Side-chain substitutions in a minibinder for an aldo/keto reductase

The target was an aldo/keto reductase from Paenibacillus xerothermodurans.

Target sequence: MWTGARRWKKRCVLVDDLIRQGKVRYIGCSNFPAWMLAKSLWVSDVKNLCSFISVQPKYNLISREAEKELQPLCVDQGVGMIIYSPVEGGILTGKYDCGIPAGSRVDESNPQLLDRAAKMRLHVQRLQQPLRVLREVADELGRTRSQVSLNWLINRPAVSSAIIGATRPEQIEENVGATGWTMPPELVKKLEDAFEL

Starting binder sequence: SHHKWKLILWKDKNGEVRAYVGEPDQPLIIVIRKGVPEPQFVSLDKALEIIREVVDSGEKDVLIMIIDPDGNTEILQI

Co-folded model of the target and the binder:
């Protein structure tokens, strides 16, 4: 549901006036499915309206659903992908290697989170081999798993940017290190083969 | 985990990956223009200035993405 658009509208009376005048419009939401993008592009073309410039899907080494239809459409239409959840809630960083940390969003000590914790454990368990390969690639490159995951992601077709949250400044310093280097193609293939789930 | 910081990784016009770090607990505002490959990261005040300039000039296909501190995303097009 589109609740964020209404909050921004309340914060900025000037922008609200421009929307009422038809000079500015809300055009999208995160997690736009490919059929919805295609419909929007068709309506824009038929009605001689402006086309979309970007979409904001979830995409990473583990979550590859965008590759099926959305990414090919974005490549075909020149639409950029602005990625959220680039490290799969921390799984790709190695954060869960030794179990679920206390205070996490899947903390087992919180009864309301027990079902989520069980799902996370099963999810991580199924990923043991791909995550081992990720560690091996990272070790070979002298990089962190987060740096490798982010470097891979930002270099995927149609990906224009990625949004990464952090709780501490040293995580920011680490993740900036995903820039400034190129992963050898054989290691890119090794990762992609391992995460072909 | 509660995220106070936001990092944006993006590709510039030369294909090089760049990084931008947003201010903690502030909205992150990104202006994207058709035909300009580099996004512009701006404050709210600067974003309002840009919106006014774009509207007054008649420029089209300007996208403004706003990520509030809670992570909610809003997208506007001019």
């Amino acid at each position: 549901m589109w609740t964020g658009a209404r909050r921004w509208k309340k914060r900025c009376v000037l922008v609200d006036d421009l929307i009422r005048q038809g000079k500015v419009r809300y055009i999208g939401c995160s997690n736009f499915p490919a059929w919805m993008l295609a419909k929007s592009l068709w309506v824009s073309d038929v009605k001689n309206l402006c086309s979309f410039i970007s979409v904001q899907p979830k995409y990473n080494l583990i979550s590859r659903e965008a590759e099926k239809e959305l990414q090919p459409l974005c490549v075909d239409q020149g639409v950029g992908m602005i990625i959220y959840s680039p490290v799969e809630g921390g799984i790709l960083t190695g954060k869960y290697d030794c179990g679920i940390p206390a205070g996490s969003r899947v903390d087992e000590s919180n009864p309301q989170l027990l079902d989520r914790a069980a799902k996370m454990r099963l999810h991580v368990q199924r990923l043991q081999q791909p995550l081992r390969v990720l560690r091996e690639v990272a070790d070979e490159l002298g990089r962190t798993r987060s740096q490798v995951s982010l470097n891979w992601l930002i270099n995927r077709p149609a990906v224009s940017s990625a949004i990464i949250g952090a709780t501490r400044p040293e995580q920011i310093e680490e993740n900036v290190g995903a820039t400034g280097w190129t992963m050898p193609p054989e290691l890119v293939k090794k990762l992609e083969d391992a995460f072909e789930l | 985990s509660h995220h106070k910081w936001k990092l944006i990784l993006w590709k510039d016009k030369n294909g090089e990956v760049r990084a931008y770090v947003g201010e903690p607990d502030q909205p992150l505002i990104i202006v994207i223009r058709k035909g300009v490959p580099e996004p512009q990261f701006v404050s709210l005040d600067k974003a309002l200035e840009i919106i006014r300039e774009v509207v007054d000039s008649g420029e089209k296909d300007v996208l403004i993405m706003i990520i509030d501190p809670d992570g909610n995303t809003e997208i506007l097009q001019i």

All structures and binding outcomes below were predicted by computation, and none was measured in the laboratory.

The first mutant carried Lys4Arg and Val36Ile. In the binder's first strand, Lys4 made a backbone hydrogen bond with target Ala166, while Val36, in the fourth strand, had no persistent target contact. Predicted binding was unaffected, and the starting design remained the incumbent, the best design so far. Arg4 kept the bond, as suits an interaction between main chains, and Ile36 stayed clear of the target.

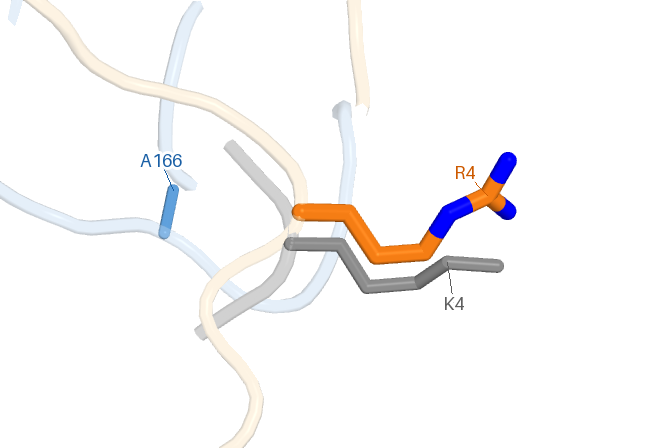
Lys4Arg beside target Ala166, with the old side chain gray, the new one orange and target residues blue. Throughout, dashed lines are the polar contacts of just the one model drawn; the discussion ignores those that don't recur across predictions.

The next mutant combined Lys11Pro, Val17Ile and Arg52Leu. The backbone of Lys11 bonded to target Ser160, Val17 in the second strand rested on target Ile154 and Thr179, and the helical Arg52 grazed target Leu14. These substitutions undermined the predicted interaction and were discarded. No reliable bound arrangement emerged. Proline lacks an amide hydrogen and may have disrupted strand pairing, but its effect could not be separated from the others.

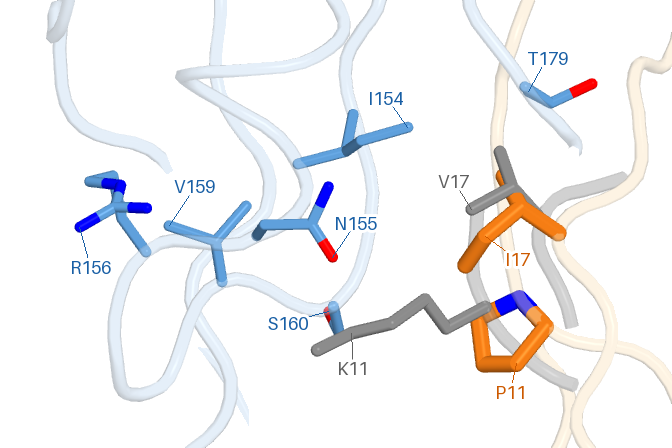
Lys11Pro and Val17Ile with target Ile154, Ser160 and Thr179.

Leu9Met altered a first-strand residue that lay against target Leu150 and Ile164 and bonded through its backbone to target Ala162. It was neutral for predicted binding and was not retained. Met9 preserved those contacts and reached target Ile154, although binder Lys4 lost its backbone bond. This hydrophobic patch apparently accepted a longer, more flexible chain without rewarding it.

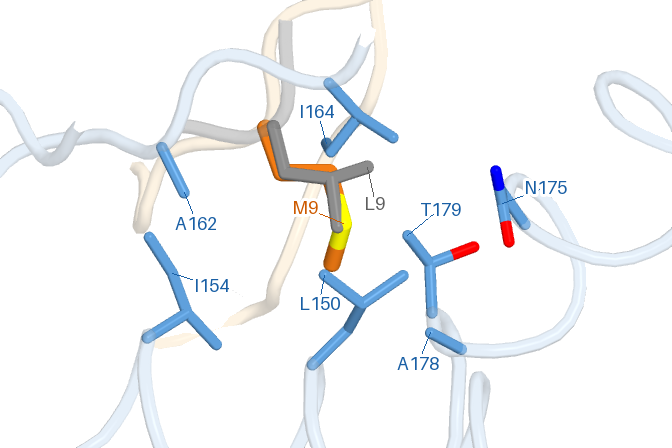
Leu9Met among target Leu150, Ile154, Ala162 and Ile164.

Asp61Asn was paired with Gln77Glu. The loop residue Asp61 touched target Cys50. Gln77, in the sixth strand, lay on target Ile27 and hydrogen-bonded to target Arg25 and the backbone of target Ser51. The mutant was expected to bind about as tightly as the incumbent, which stayed. Asn61 shifted to target Leu49, while Glu77 formed a salt bridge with Arg25 but lost the Ser51 bond. One polar interaction may simply have paid for another.

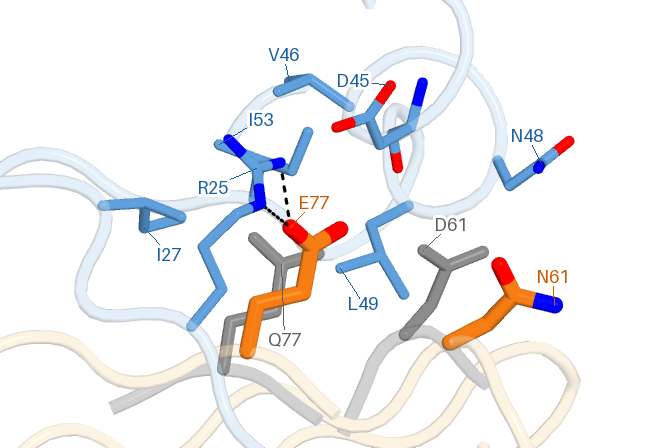
Gln77Glu and Asp61Asn with target Arg25, Ile27 and Leu49.

Lys4Val and Asp61Ile placed branched hydrophobic residues at the binder positions adjoining target Ala166 and Cys50. The computed verdict was no change, and neither was kept. Val4 only brushed Ala166, without the backbone bond, and Ile61 settled on target Leu49. Neither position seemed to depend on its charge.

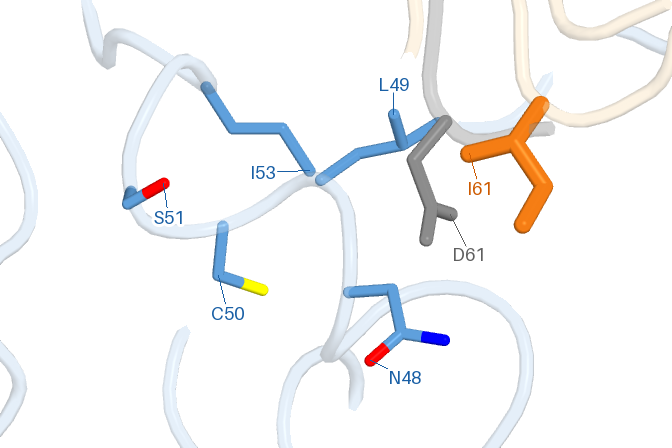
Asp61Ile near target Leu49 and Cys50.

Leu7Ile and Ile75Leu exchanged isomers in the first and sixth strands. Leu7 touched target Ile164, Asn175 and Val176, and Ile75 touched target Ile27 and Gly28, with backbone bonds to Ile164 and Ile27 respectively. Predicted binding was judged better, and this mutant became the incumbent. Both bonds survived. Ile7 now lay against target Ile172 and Asn175, while Leu75 added a backbone bond to Gly28 and reached target Gln56. Isoleucine branches at its beta carbon and favors strands, which may have helped at position 7, but neither substitution was tested alone.

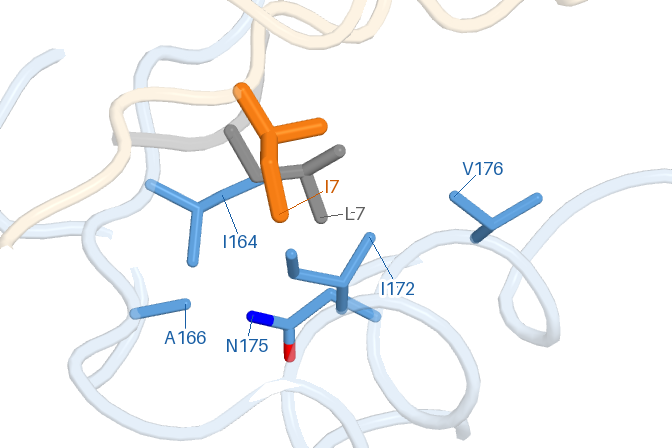
Leu7Ile among target Ile164, Ile172, Asn175 and Val176.

Ile7Ala and Ile8Lys were examined together. Ile7 held the contacts just described, and Ile8 lightly touched the target strand from Ser161 to Ile163. Predicted binding was greatly diminished, and the mutant was rejected. The complex could no longer be modelled with confidence. Alanine removed most of a hydrophobic side chain and lysine brought charge near Ile163, so either could have destabilized the paired strands.

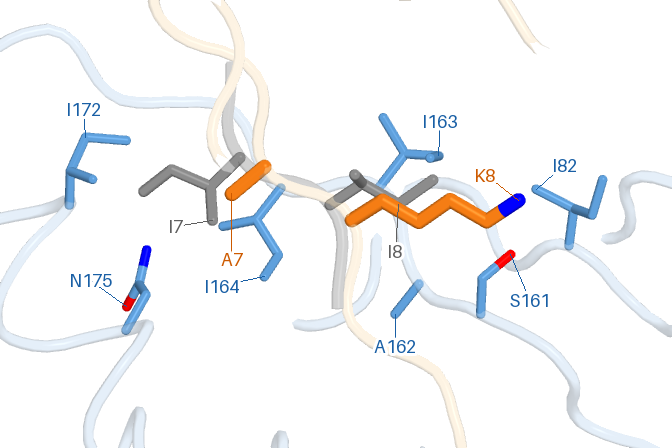
Ile7Ala and Ile8Lys with target Ser161 to Ile164, Ile172 and Asn175.

Asp61Asn was then combined with the reversion Leu75Ile. In the incumbent, Asp61 touched target Cys50 and Phe52, and Leu75 bonded to the backbone of target Ile27 and Gly28. The modelled interaction was essentially undisturbed, so the incumbent stood. Asn61 barely reached target Leu49, and Ile75 gave up the Gly28 bond. That bond therefore seemed dispensable, suggesting that the earlier gain owed more to Ile7.

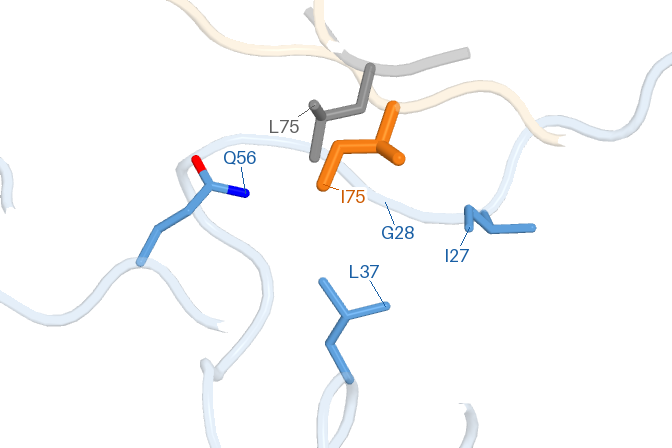
Leu75Ile beside target Ile27, Gly28 and Gln56.

Leu48Phe enlarged a residue in the binder's helix that touched target Cys12. It was favorable for predicted binding and was carried forward. Phe48 kept that contact and extended to Trp8 and Val15 in the neighboring target helix. The aromatic ring probably covered hydrophobic surface beyond the reach of leucine.

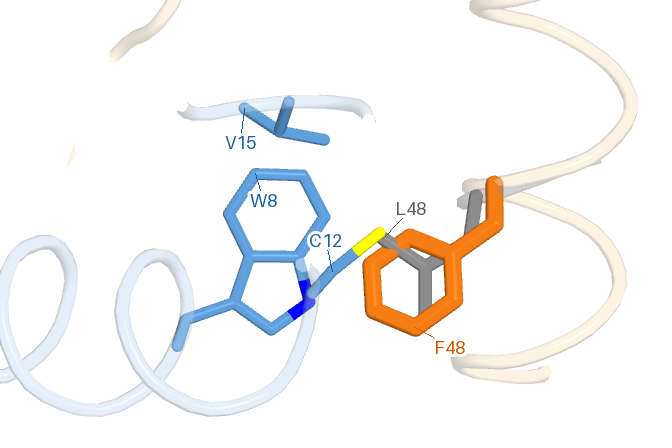
Leu48Phe with target Trp8, Cys12 and Val15.

Ile8Thr changed a first-strand residue that now rested on target Ile163. The binder was predicted to hold the target less tightly, and Ile8 stayed. Thr8 merely skimmed target Ser161, Ala162 and Ile163. Threonine shares isoleucine's beta branch but is smaller and polar, so strand preference alone was apparently insufficient. A need for hydrophobic bulk would also fit the mutant containing Lys8.

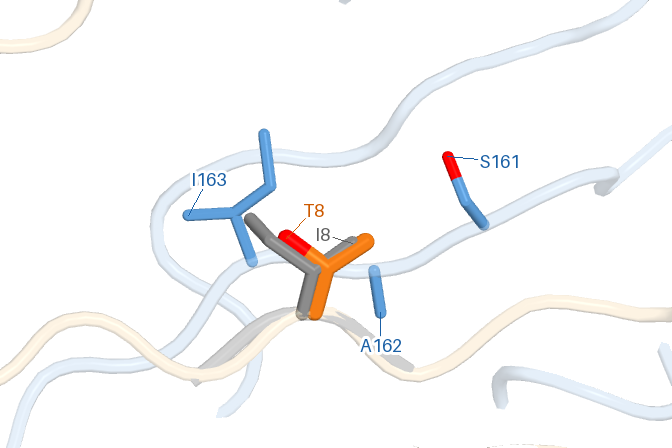
Ile8Thr opposite target Ser161, Ala162 and Ile163.

Ile51Lys and Glu74Ser came next. The helical Ile51 lay at the edge of target Val15, Leu18 and Val24, and Glu74, in the sixth strand, leaned on target Tyr26. The computed verdict was severe impairment, and both were dropped. Lys51 hydrogen-bonded to target Gln21, while Ser74 made only glancing contacts. Binder Leu44 and Phe48 both left target Trp8 and met target Leu14. Charge beside a hydrophobic patch may have displaced the helix, although shortening residue 74 could also have contributed.

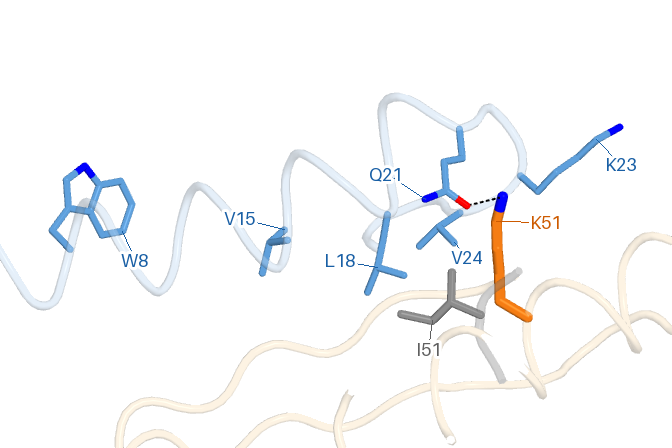
Ile51Lys among target Val15, Leu18, Gln21 and Val24.

Leu9Ile, Trp10Tyr and Ala19Pro altered the first two strands. Leu9 touched target Leu150, Ile154 and Ile164, Trp10 touched target Ser161, and Ala19 touched target Val176. Against the incumbent, predicted binding was judged better, and all three were adopted. Ile9 kept its backbone bond to target Ala162 and lay against Ile154 and target Thr179. Tyr10 remained on Ser161, and Pro19 touched both Val176 and Thr179. Closer packing around Thr179 was one possible reason, but this mutant could not apportion the credit.

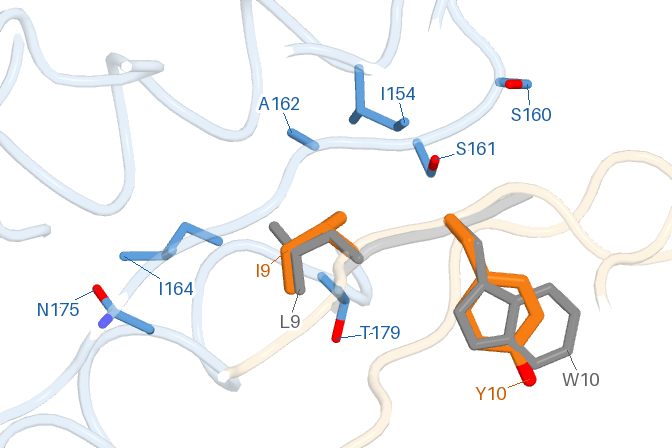
Leu9Ile and Trp10Tyr with target Ile154, Ser161, Ala162 and Thr179.

Pro27Tyr and Pro37Val replaced prolines in the third and fourth strands, neither in persistent contact with the target. Predicted binding was enhanced, and the mutant became the incumbent. Tyr27 grazed target Trp8, Val37 met target Ser160, and binder Leu28 gained contact with target Ile163. Restoring backbone amide hydrogens may have regularized the binder's sheet. Pro19 had just been accommodated, however, so any cost of proline presumably depended on its position.

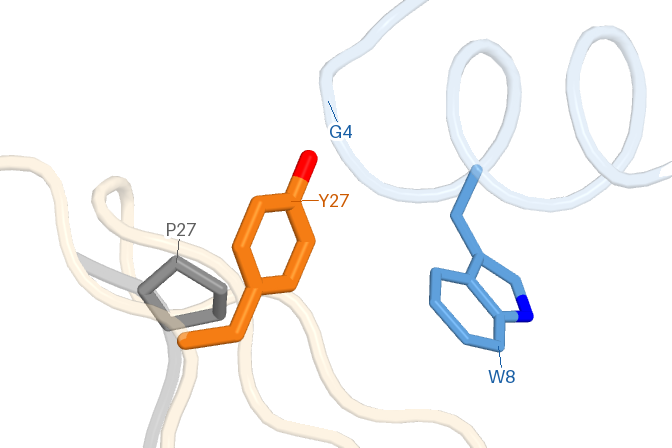
Pro27Tyr near target Gly4 and Trp8.

Tyr10Trp restored the original residue where tyrosine lay against target Ser161. Due to this one substitution, the predicted interaction was badly undermined, and Tyr10 was kept. Trp10 still touched Ser161, but binder Ile32 lost target Ser54 and Ile82, and binder Lys34 lost target Ile53. The larger ring may have pushed this part of the binder away. The reversion isolated an advantage for tyrosine in this background and suggested that it had contributed to the earlier triple mutant's gain.

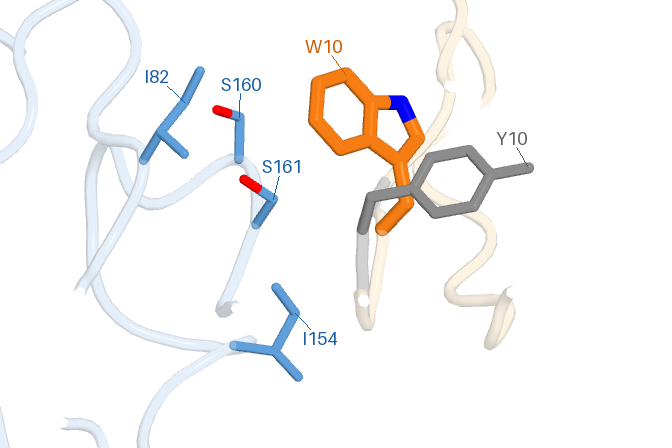
Tyr10Trp with target Ile82, Ser160 and Ser161.

Leu28Ile was tested with Glu74Lys. Leu28, in the third strand, rested on target Ile163, and Glu74 touched target Trp8, Lys9 and Tyr26. The pair was strongly unfavorable for predicted binding and was discarded. Ile28 scarcely reached Ile163, binder Ile8 lost its hold on that residue too, and Lys74 no longer touched Lys9. Repulsion between the lysines and poorer packing on Ile163 were both plausible. Both replacements of Glu74 had removed its negative charge, but neither had been made alone.

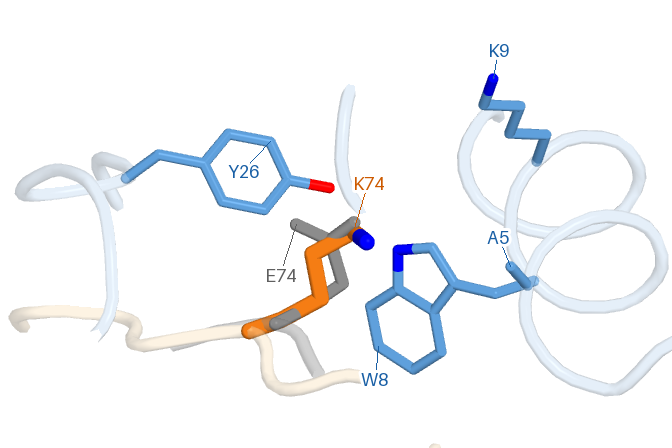
Glu74Lys beside target Trp8, Lys9 and Tyr26.

Another mutant joined Lys34Asp, Asp61Asn and Ile67Val. The loop residue Lys34 touched target Ile53 and Gly78, Asp61 touched target Cys50, and Ile67, in the fifth strand, brushed target Ile163. It was expected to bind about as tightly as the incumbent, which was retained. Asp34 kept only a faint contact with Ile53, Asn61 added a hydrogen bond to the backbone of target Ser51, and Val67 drew clear of the target. These contacts were probably peripheral, or their small changes cancelled.

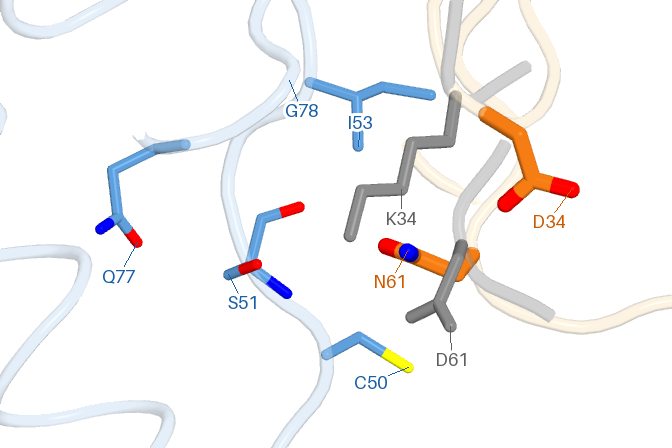
Asp61Asn and Lys34Asp with target Cys50, Ser51, Ile53 and Gly78.

Lys6Asp, Asp61Gln and Leu76Glu were introduced together. Lys6 skimmed target Ile164 and Gly165, Asp61 touched target Cys50, and Leu76, in the sixth strand, lay against target Val24 and Tyr26. The computed verdict was severe impairment, and the incumbent stayed. Asp6 remained marginal and Gln61 hydrogen-bonded to target Ser51, but Glu76 left Val24 and Tyr26 for target Val15. Placing a carboxylate on this hydrophobic surface was the likeliest cause, although the other substitutions could not be excluded.

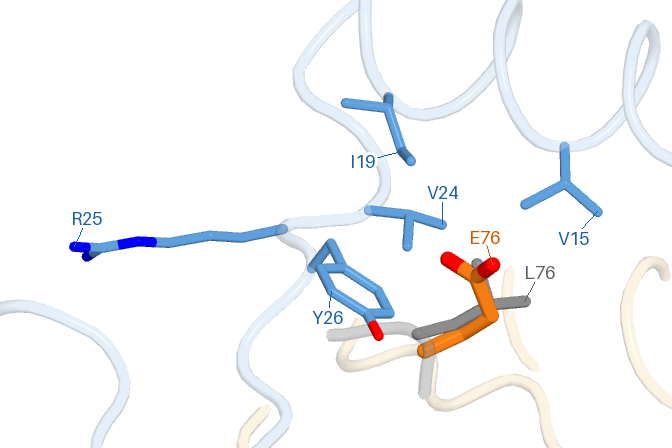
Leu76Glu among target Val15, Val24 and Tyr26.

The best design overall was thus the mutant that introduced Pro27Tyr and Pro37Val, which also inherited Leu7Ile, Leu9Ile, Trp10Tyr, Ala19Pro, Leu48Phe and Ile75Leu. Its interface was modelled with confidence, and it was predicted to bind far better than the starting design.

Final binder sequence: SHHKWKIIIYKDKNGEVRPYVGEPDQYLIIVIRKGVVEPQFVSLDKAFEIIREVVDSGEKDVLIMIIDPDGNTELLQI

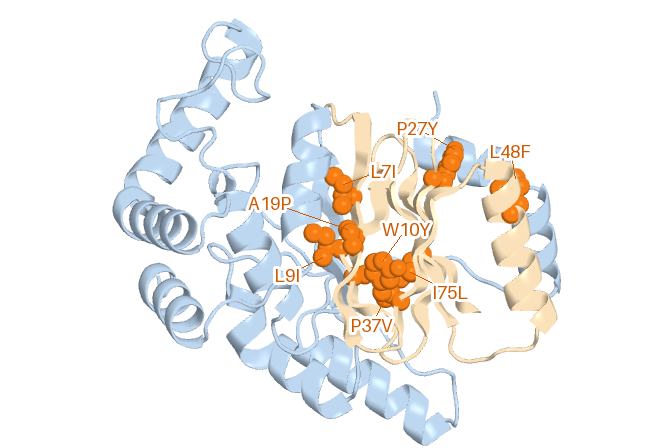
The final complex, with the target pale blue, the binder pale orange and side chains that differ from the start as orange spheres.

The predictions favored a binder that paired with two stretches of target backbone, its first strand along target Ser160 to Ala166 and its sixth along target Arg25 to Ile27. Hydrophobic side chains supported both pairings. Binder Trp5 and Ile7 covered target Ile172, Ile8 and Leu28 covered target Ile163, Ile9 reached target Leu150 and Ile154, and Leu76 covered target Val24 and Tyr26. The clearest individual preferences in the binder were phenylalanine over leucine at 48, against target Trp8 and Cys12, tyrosine over tryptophan at 10, and isoleucine over threonine at 8.

The predictions argued against a small polar residue at binder position 8 and excess bulk at 10. Less certainly, because the substitutions came in groups, they discouraged charge at 8, 51 or 76, alanine at 7, loss of Glu74, and proline at 11, 27 or 37. Binder positions 4 and 61 tolerated varied side chains, and an added salt bridge or hydrogen bond did not ensure better predicted binding. What they favored most was well-fitted hydrophobic packing beside intact strand pairing.